# Mutating a minibinder against a DUF488 domain-containing protein

The target is a DUF488 domain-containing protein from Natrialbaceae.

Target sequence: MASGHLADTYVAALQHDLEELDPDTTLVGVVRNPTGWFHAAVDENVPELGPPEPLLESTKSAEEALKMRGFCGEGAHNAAWEEVGFETAYRAHLEESASAQDALETLEERLEAGESIALVCFENTAKKRCHRTILREYLEDG

Starting binder sequence: SRFEKMLKQMAKELKERVGDKLDEDRFVAFMRANGDDLEAAFKYFVREHLGLNPDDYSEFFELQ

Here is the predicted structure of the unmutated complex.
């Protein structure tokens, strides 16, 4: 009955979402290669829960090829995501990586102990696919 | 605010790339006012206010 609340957001929404989140919510970034400004936006970052580097590289390559063929930014992003099988590969990473499993267990324990957590990445999921939604689903099922 | 701190750090990182072309306070004010889509606002600023190619600064918003 005392589990913390799990939420998610993206960096552009933080101004509005911080006004709506419980004040004690911990912002946990879930990106592989955070920028310095991303670090300034979050309380901590767990790179093991970001997409694995080969998946990032194949997705970036596919997205760039699509943009060169005239796709807009959102369209190129989402089409690349589908082309490389991003969801299947990311779910496999979560299942097969010992360090990802350790990070998932830690987040689950923190939530069970009453800590409220918001997962943070770059993408507005109303427009662009993001691993954040898969990760949240995984933690909620777990 | 956390959002303001984020924008100030982004401004600092952009300043490291472009130097005296960037007025950090002006960048932060622009991004705050146009922050519904940070990537689009960033690209617009780079193109229209700095006269630079936003594709050369893609690392600020690449999938990570």
């Amino acid at each position: 009955m005392a589990s913390g609340h799990l939420a998610d957001t993206y960096v552009a929404a933080l101004q509005h979402d911080l006004e709506e989140l419980d004040p004690d919510t911990t912002l946990v970034g879930v990106v592989r290669n955070p920028t310095g400004w991303f670090h300034a936006a979050v309380d901590e970052n767990v790179p093991e829960l970001g997409p694995p580097e080969p998946l990032l590289e194949s997705t970036k390559s596919a997205e760039e090829a699509l943009k060169m063929r005239g796709f807009c930014g959102e369209g190129a992003h989402n089409a690349a995501w589908e082309e490389v099988g991003f969801e299947t590969a990311y779910r496999a990473h979560l299942e097969e990586s010992a360090s990802a499993q350790d990070a998932l267990e830690t987040l689950e324990e923190r939530l069970e102990a009453g800590e409220s957590i918001a997962l943070v990445c770059f993408e507005n999921t109303a427009k662009k696919r993001c691993h954040r939604t898969i990760l949240r689903e995984y933690l909620e099922d777990g | 605010s956390r959002f303001e701190k984020m924008l100030k750090q982004m401004a600092k990182e952009l300043k490291e790339r472009v130097g005296d072309k960037l007025d950090e306070d002006r960048f932060v004010a622009f991004m705050r006012a146009n922050g519904d889509d940070l990537e689009a606002a960033f690209k617009y600023f780079v193109r229209e206010h700095l006269g630079l190619n936003p594709d050369d600064y893609s690392e600020f918003f690449e999938l990570q």

Every structure and outcome here was computed by a prediction model, and none was measured.

## Arg2His + Glu13His + Leu38Lys

In the starting binder, the first reference, Arg2 lay against target Leu18, Leu27 and Ala41 and formed a salt bridge with Asp43. Binder Glu13 contacted target Gly36 and Trp37 and hydrogen-bonded to their backbone, while binder Leu38 covered target Val11 and Ala12.

The modeled complex suggested much looser binding than the reference. The variant could not be placed reliably, so its contacts were unknown. Losing a salt bridge and putting a charge beside nonpolar residues may both have contributed.

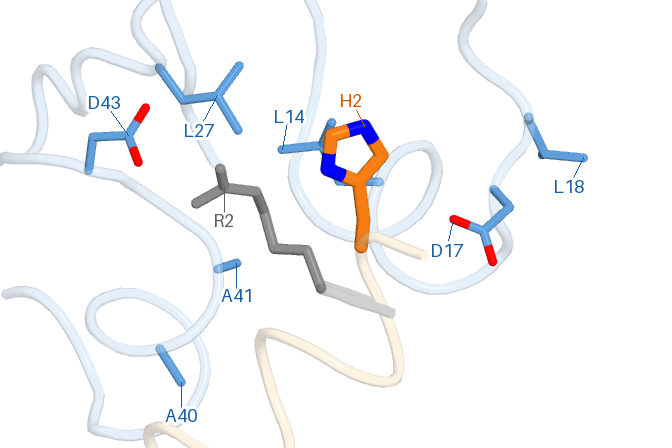
Arg2His near target Leu18, Leu27, Ala41 and Asp43, with the old side chain gray, the new one orange and target residues blue. These views use one predicted model apiece and draw its polar contacts as dashes; the text counts only contacts that most of the models share.

## Lys5Leu + Glu13Met + Glu39Tyr

Binder Lys5 only grazed target Ala40, and Glu13 bonded to the target's Gly36–Trp37 backbone. Binder Glu39 paired with target Lys128 but sat near the like-charged Glu123.

These mutations yielded a binder predicted to grip about as firmly, and the reference stayed. Leu5 remained peripheral and Tyr39 made no lasting contact. Met13 gave up the hydrogen bonds but still rested on target Gly36 and Trp37, suggesting that a long side chain's surface contact could suffice there.

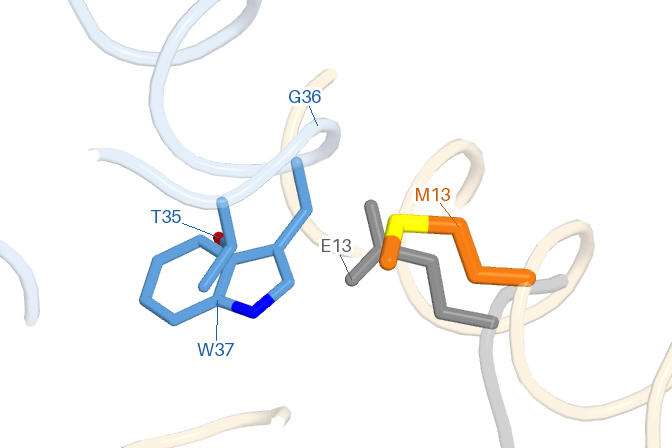
Glu13Met beside target Thr35, Gly36 and Trp37.

## Met6Arg + Gln9Asn + Leu38Val

Binder Met6 nestled among target Val11, Trp37 and Ala41. Binder Gln9 touched target Trp37 and Ala40, and Leu38 met target Val11 and Ala12.

Much weaker binding was computed, with no dependable binding geometry. Arginine probably suited the nonpolar patch poorly, and the shorter asparagine and valine may have left gaps.

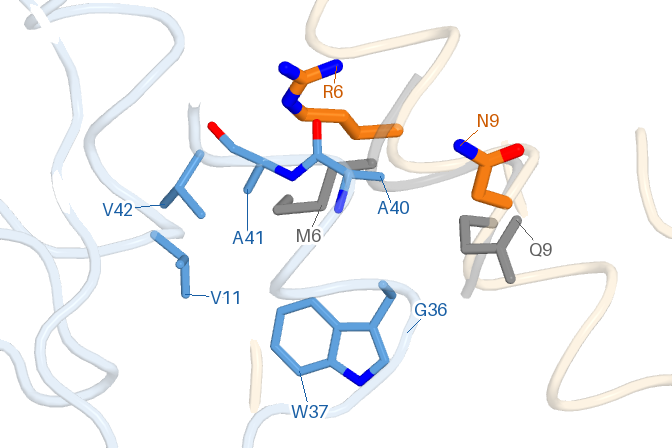
Met6Arg + Gln9Asn, laid onto the earlier design's pose, near target Val11, Trp37, Ala40 and Ala41.

## Phe3Leu + Glu13Asp + Glu39Arg

Binder Phe3 rested on target Ala12 and Gln15, Glu13 on target Gly36 and Trp37, and Glu39 between the opposite charges of target Glu123 and Lys128.

Interaction with the target was predicted to be disfavored. Leu3 kept only target Gln15. Asp13 still bonded to the backbone of target Trp37 but lost its close packing, probably for lack of length. Arg39 exchanged one conflict for another, pairing with target Glu123 while approaching Lys128.

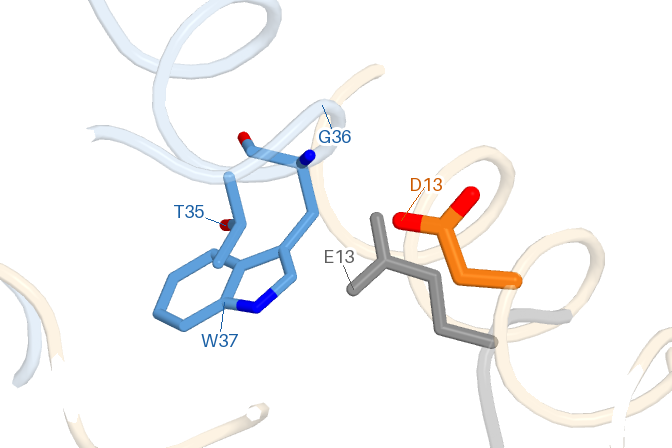
Glu13Asp beside target Thr35, Gly36 and Trp37.

## Phe3Tyr + Lys5Gln + Met10Asn

Binder Phe3 contacted target Ala12 and Gln15, Lys5 skimmed target Ala40, and Met10 leaned on target Trp37.

Modeling suggested looser binding and left the binder's position uncertain. A short, polar asparagine would cover a tryptophan ring less well than methionine, although its effect could not be separated from the others.

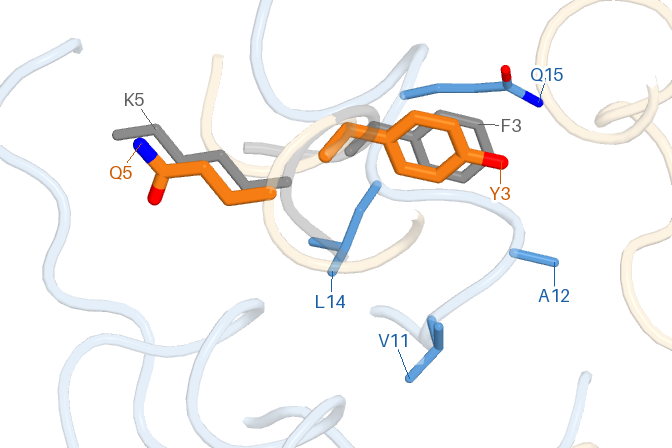
Phe3Tyr + Lys5Gln, shown with target Val11, Ala12, Leu14 and Gln15.

## Gln9Pro + Glu13Ile + Glu39Ala

Binder Gln9 and Glu13, a helical turn apart, together spanned target Gly36, Trp37 and Ala40. Binder Glu39 formed its salt bridge with target Lys128.

This variant was predicted to grip less firmly. Pro9 retained only target Trp37, Ile13 scarcely reached target Gly36 and Trp37, and Ala39 had no stable partner. Proline lacks the backbone NH that a helix needs, and branched isoleucine probably had too little reach.

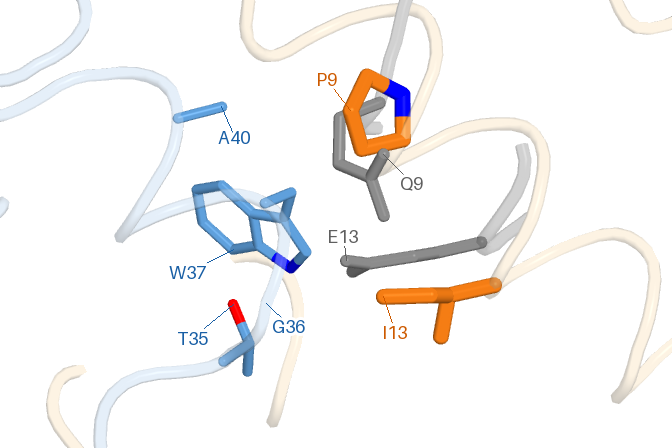
Glu13Ile + Gln9Pro near target Gly36, Trp37 and Ala40.

## Arg2Trp + Leu63His + Gln64Trp

Binder Arg2 paired with target Asp43. In the binder's tail, Leu63 touched target Leu56 and Thr59 and bonded through its backbone to Lys60. Binder Gln64 met target Asn33 and Phe122 and shared a backbone hydrogen bond with target Arg32.

The computed result was weaker binding. No trustworthy arrangement emerged, so the cause was unclear, though tryptophan could not have replaced arginine's salt bridge.

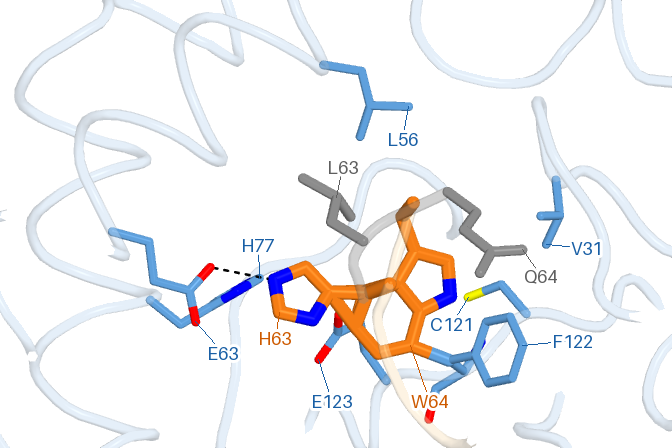
Gln64Trp + Leu63His among target Val31, Leu56, His77 and Phe122.

## Met10Lys + Asp36Glu + Gln64Met

Binder Met10 lay on target Trp37, Asp36 brushed target Ala12 and His16, and Gln64 contacted target Arg32, Asn33 and Phe122.

Interaction was predicted to be essentially unaffected, and the variant was set aside. Lys10 still contacted target Trp37, plausibly through its long hydrocarbon stem, and Glu36 stayed marginal. Met64 kept the backbone bond and reached the nonpolar target residues Pro51, Leu56 and Phe86. Binder Leu63 meanwhile left target Leu56 for Trp37 and Phe38, so gains and losses may have canceled.

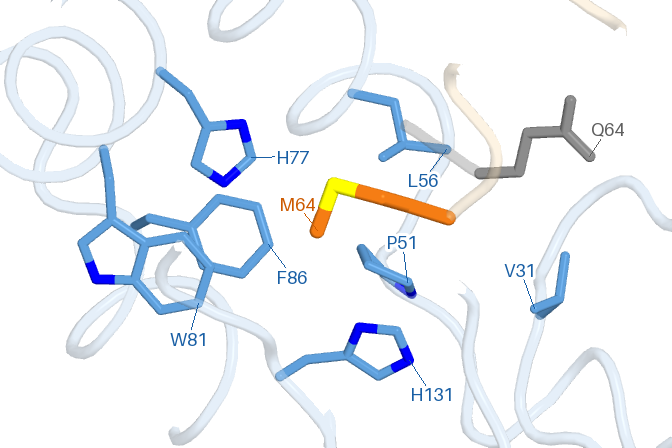
Gln64Met among target Pro51, Leu56, Trp81 and Phe86.

## Gln9Glu + Glu62Ser + Leu63Phe

Binder Gln9 touched target Trp37 and Ala40, Glu62 formed a salt bridge with target Lys60, and Leu63 sat on target Leu56 and Thr59.

The model suggested little change in binding, so the reference stood. Glu9, similar in shape to glutamine, kept target Trp37. Ser62 made no persistent contact, and Phe63 moved to target Asn33. The salt bridge therefore appeared dispensable.

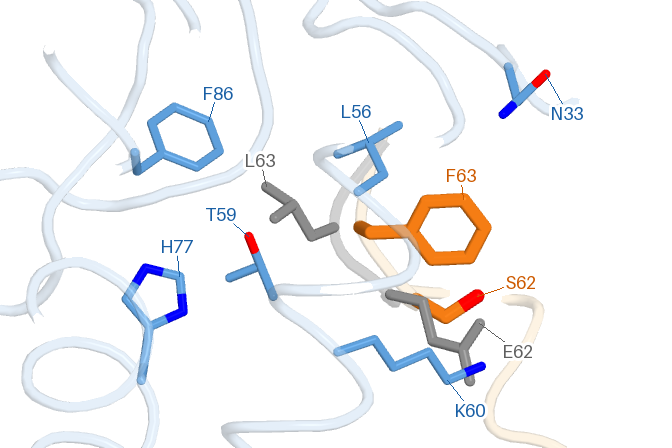
Leu63Phe + Glu62Ser near target Asn33, Leu56, Thr59 and Lys60.

## Met10Val + Glu59Ala + Phe60Trp

Binder Met10 rested against target Trp37, to which the backbone of binder Phe60 was hydrogen-bonded. Binder Glu59 lightly touched target Thr35.

The resulting binder was expected to hold the target less firmly. Val10 still met target Trp37, but Ala59 lost contact and Trp60 only skimmed target Thr35 and Trp37, without the hydrogen bond. The larger ring may have displaced the binder's backbone.

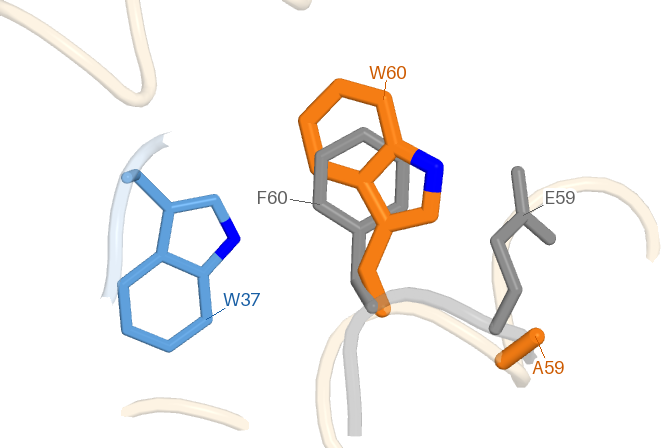
Phe60Trp + Glu59Ala beside target Trp37.

## Arg2Phe + Glu59Ser + Leu63Lys

Binder Arg2 bridged to target Asp43, Glu59 brushed target Thr35, and Leu63 contacted target Leu56 and Thr59.

Weaker binding was computed, and the complex was too uncertain to interpret. Removing the charge at binder position 2 and adding one beside target Leu56 were both plausible costs.

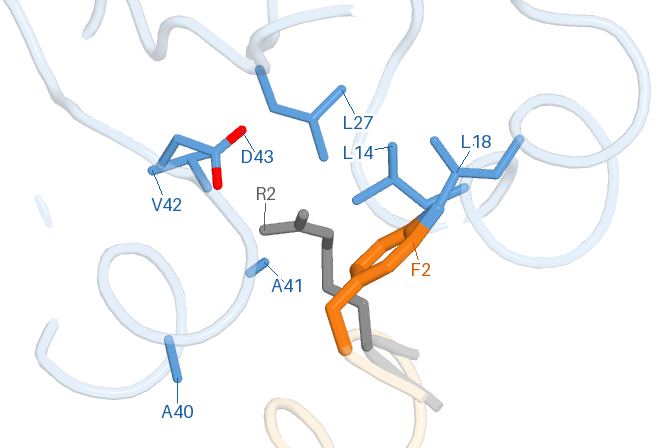
Arg2Phe near target Leu18, Leu27, Ala41 and Asp43.

## Phe3Leu + Lys21Leu + Gln64Met

Binder Phe3 lay on target Ala12 and Gln15, and Lys21 had no regular contact with the target. Binder Gln64 touched target Arg32, Asn33 and Phe122.

Interaction was predicted to be strongly favored, and this variant became the reference with all three mutations. Leu3 contacted target Leu14, Gln15 and Leu18, the backbone of Met64 bonded to target Asn33, and Leu21 stayed off the interface. New hydrogen bonds involving backbone atoms joined binder Arg2, Arg32 and Leu38 to target Ala41, Gln15 and Ala12, respectively.

A better overall fit may have been responsible, but no single mutation could be credited. Phe3Leu and Gln64Met had each appeared earlier without a gain.

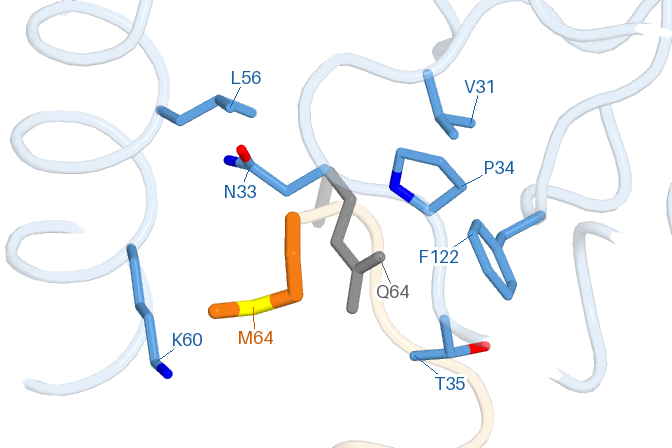
Gln64Met near target Val31, Asn33, Leu56 and Phe122.

## Met10Phe + Gly35Met + Glu62Asp

In the new reference, binder Met10 lay on target Trp37, Gly35 grazed target Ala12 and Gln15, and Glu62 only brushed target Lys60 and Phe122.

The modeled complex suggested far looser binding. Phe10 kept target Trp37, Met35 skimmed target Val11 and Ala12, and Asp62 formed a salt bridge with target Lys60. However, the binder shifted, and its Leu3 lost target Leu14 and Leu18. Added bulk at position 10 or 35 may have upset the fit more than a salt bridge could repay.

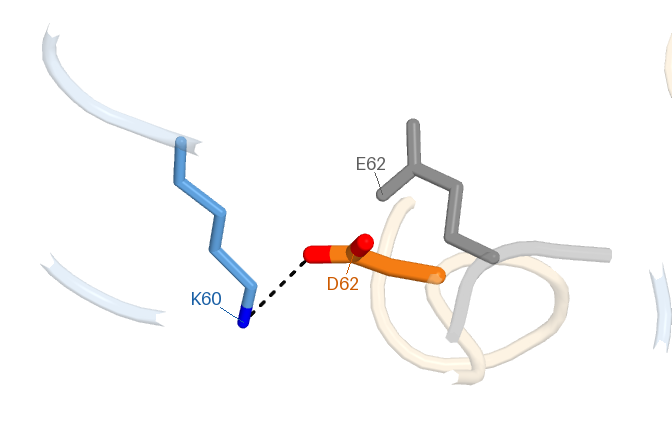
Glu62Asp beside target Lys60.

## Arg32Glu + Phe60Leu + Leu63Val

Binder Arg32 bonded through its backbone to target Gln15, and Phe60 both bonded to and lay against target Trp37. Binder Leu63 occupied a pocket of target Val31, Pro51, Leu56, Cys121, Phe122 and His131.

The variant was predicted to grip far less firmly. Glu32 lost contact, Leu60 kept only the backbone bond, and the binder shifted. Val63 retained target Val31 and Phe122 but otherwise moved to Thr35, Trp37 and Phe38. Valine was probably too short to fill the pocket.

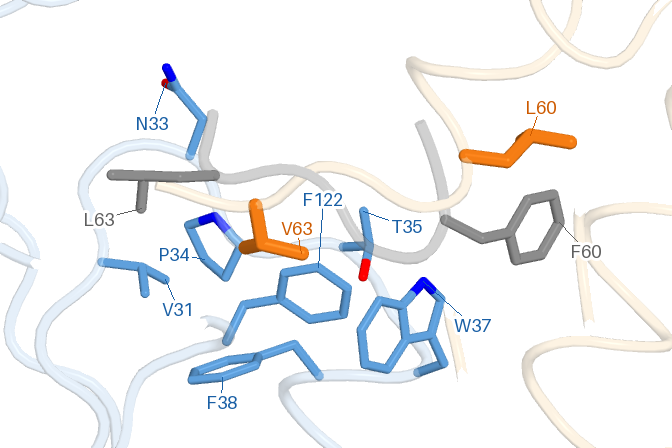
Leu63Val + Phe60Leu near target Val31, Trp37, Phe38 and Phe122.

## Arg2Phe + Gln9Tyr + Asp36Val

Binder Arg2 touched target Leu27 and Ala41, bonded to the latter's backbone and paired with Asp43. Binder Gln9 met target Gly36 and Trp37, and Asp36 grazed target Ala12 and Ala13.

The computation gave much weaker binding and no reliable placement. Phenylalanine could supply neither of arginine's polar interactions, and tyrosine may have crowded target Trp37.

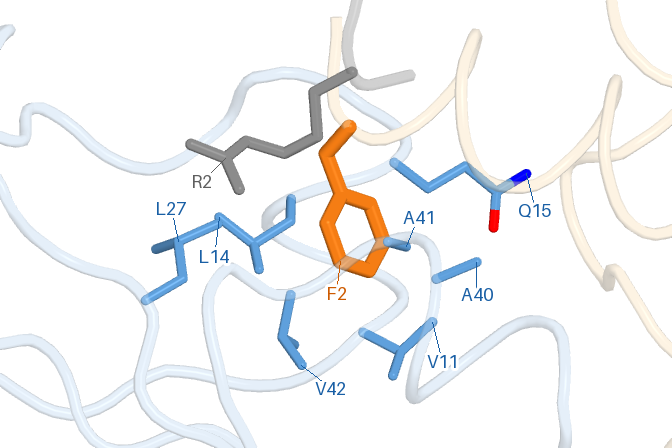
Arg2Phe near target Leu14, Leu27 and Ala41.

## Leu3Phe + Glu59Gln + Glu62Pro

Binder Leu3 contacted target Leu14, Gln15 and Leu18. Binder Glu59 had no lasting partner, and Glu62 lay loosely by target Lys60 and Phe122.

Interaction was predicted to be favored, and this variant became the reference. The restored Phe3 returned to target Ala12 and Gln15, Gln59 brushed target Thr35, and Pro62 settled against target Asn33, Thr35 and Phe122.

The binder shifted, trading the recently gained bonds at its Arg2, Arg32 and Leu38 for contacts with target Leu18 and Val11. Proline may have stiffened the tail while adding nonpolar surface, although it was not tested alone.

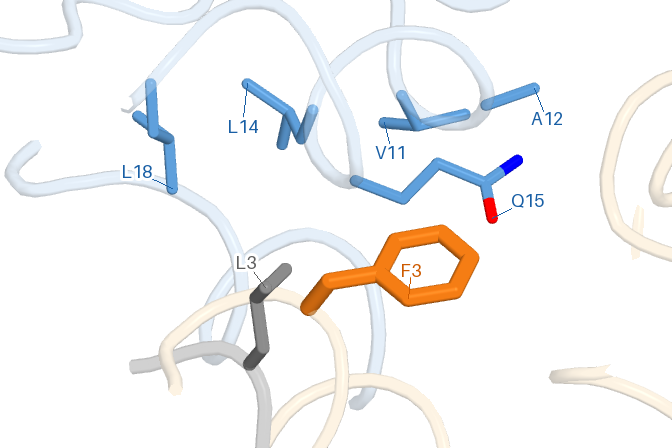
Leu3Phe near target Ala12, Leu14, Gln15 and Leu18.

## Phe3Met + Met6Gly + Met64Asp

Binder Phe3 met target Ala12 and Gln15, and Met6 met target Val11, Trp37 and Ala41. Binder Met64 now sat among target Pro51, His77, Trp81, Phe86, Glu123 and Cys130.

Modeling suggested looser binding. Met3 touched target Leu14 and Gln15, while Gly6 made only faint contacts. Asp64 hydrogen-bonded to target Phe122 and His131 but left the aromatic pocket and lay near the like-charged Glu123. Lost nonpolar contact and charge repulsion probably outweighed those bonds.

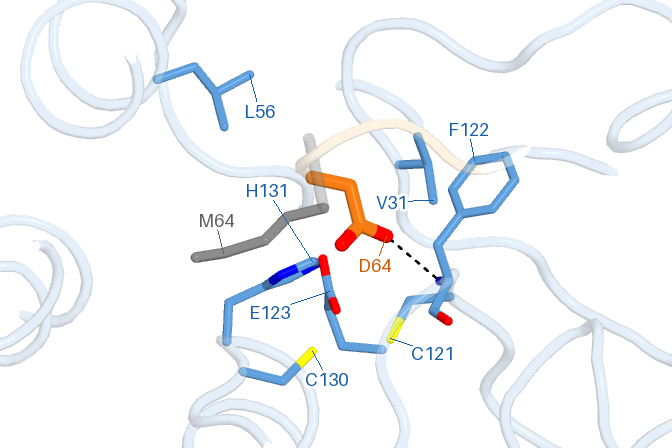
Met64Asp near target Val31, Phe122, Glu123 and His131.

## Arg2His + Glu13Asp + Phe60Gly

Binder Arg2 contacted target Leu18, Leu27, Ala41 and Asp43. Binder Glu13 lay on target Gly36 and Trp37, and both it and Phe60 hydrogen-bonded to target Trp37.

The predicted grip was far less firm. His2 kept target Leu27 and Ala41, bonding to the latter's backbone, but lost Leu18 and the salt bridge. Asp13 and Gly60 hardly reached target Trp37, and both bonds to it disappeared. The smaller residues apparently could not span the same distances.

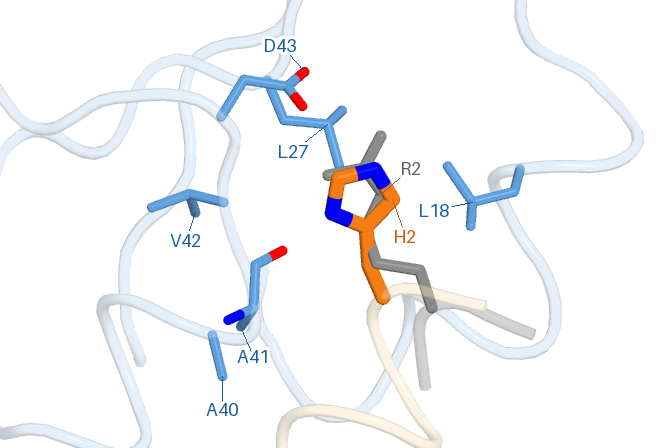
Arg2His near target Leu18, Leu27, Ala41 and Asp43.

## The final design

The best design came from Leu3Phe + Glu59Gln + Glu62Pro. It differed from the start by Lys21Leu + Glu59Gln + Glu62Pro + Gln64Met and was predicted to bind far more tightly, with a confidently modeled interface.

Final binder sequence: SRFEKMLKQMAKELKERVGDLLDEDRFVAFMRANGDDLEAAFKYFVREHLGLNPDDYSQFFPLM

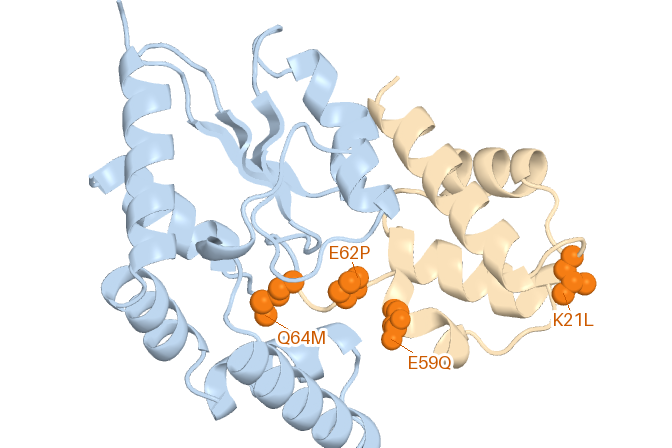
The final complex, with the target pale blue, the binder pale orange and side chains that differ from the start as orange spheres.

## What the predictions favored for this target

The modeled interface centered on target Trp37, surrounded by binder Met6, Gln9, Met10, Glu13, Phe60 and Phe61. The predictions favored long, unbranched side chains at binder positions 6, 9, 10 and 13, and phenylalanine at 60. Glu9, Lys10 and Met13 were each tolerated, suggesting that reach mattered more than charge.

Nearby, they favored binder Arg2, whose stem covered nonpolar residues while its tip paired with target Asp43. Binder Leu38 suited target Val11 and Ala12, and position 3 took phenylalanine or leucine depending on the other mutations.

In the binder's tail, the favored combination was Pro62 against target Asn33, Thr35 and Phe122, Leu63 against target Leu56, and Met64 in the pocket lined by target Trp81 and Phe86. Salt bridges to target Lys60 and Lys128 appeared optional.

Because mutations came in groups, these preferences remain inferences. The predictions argued against rings at binder position 2, short or branched residues around target Trp37, proline within the first helix, and charges at binder positions 6, 38, 63 and 64.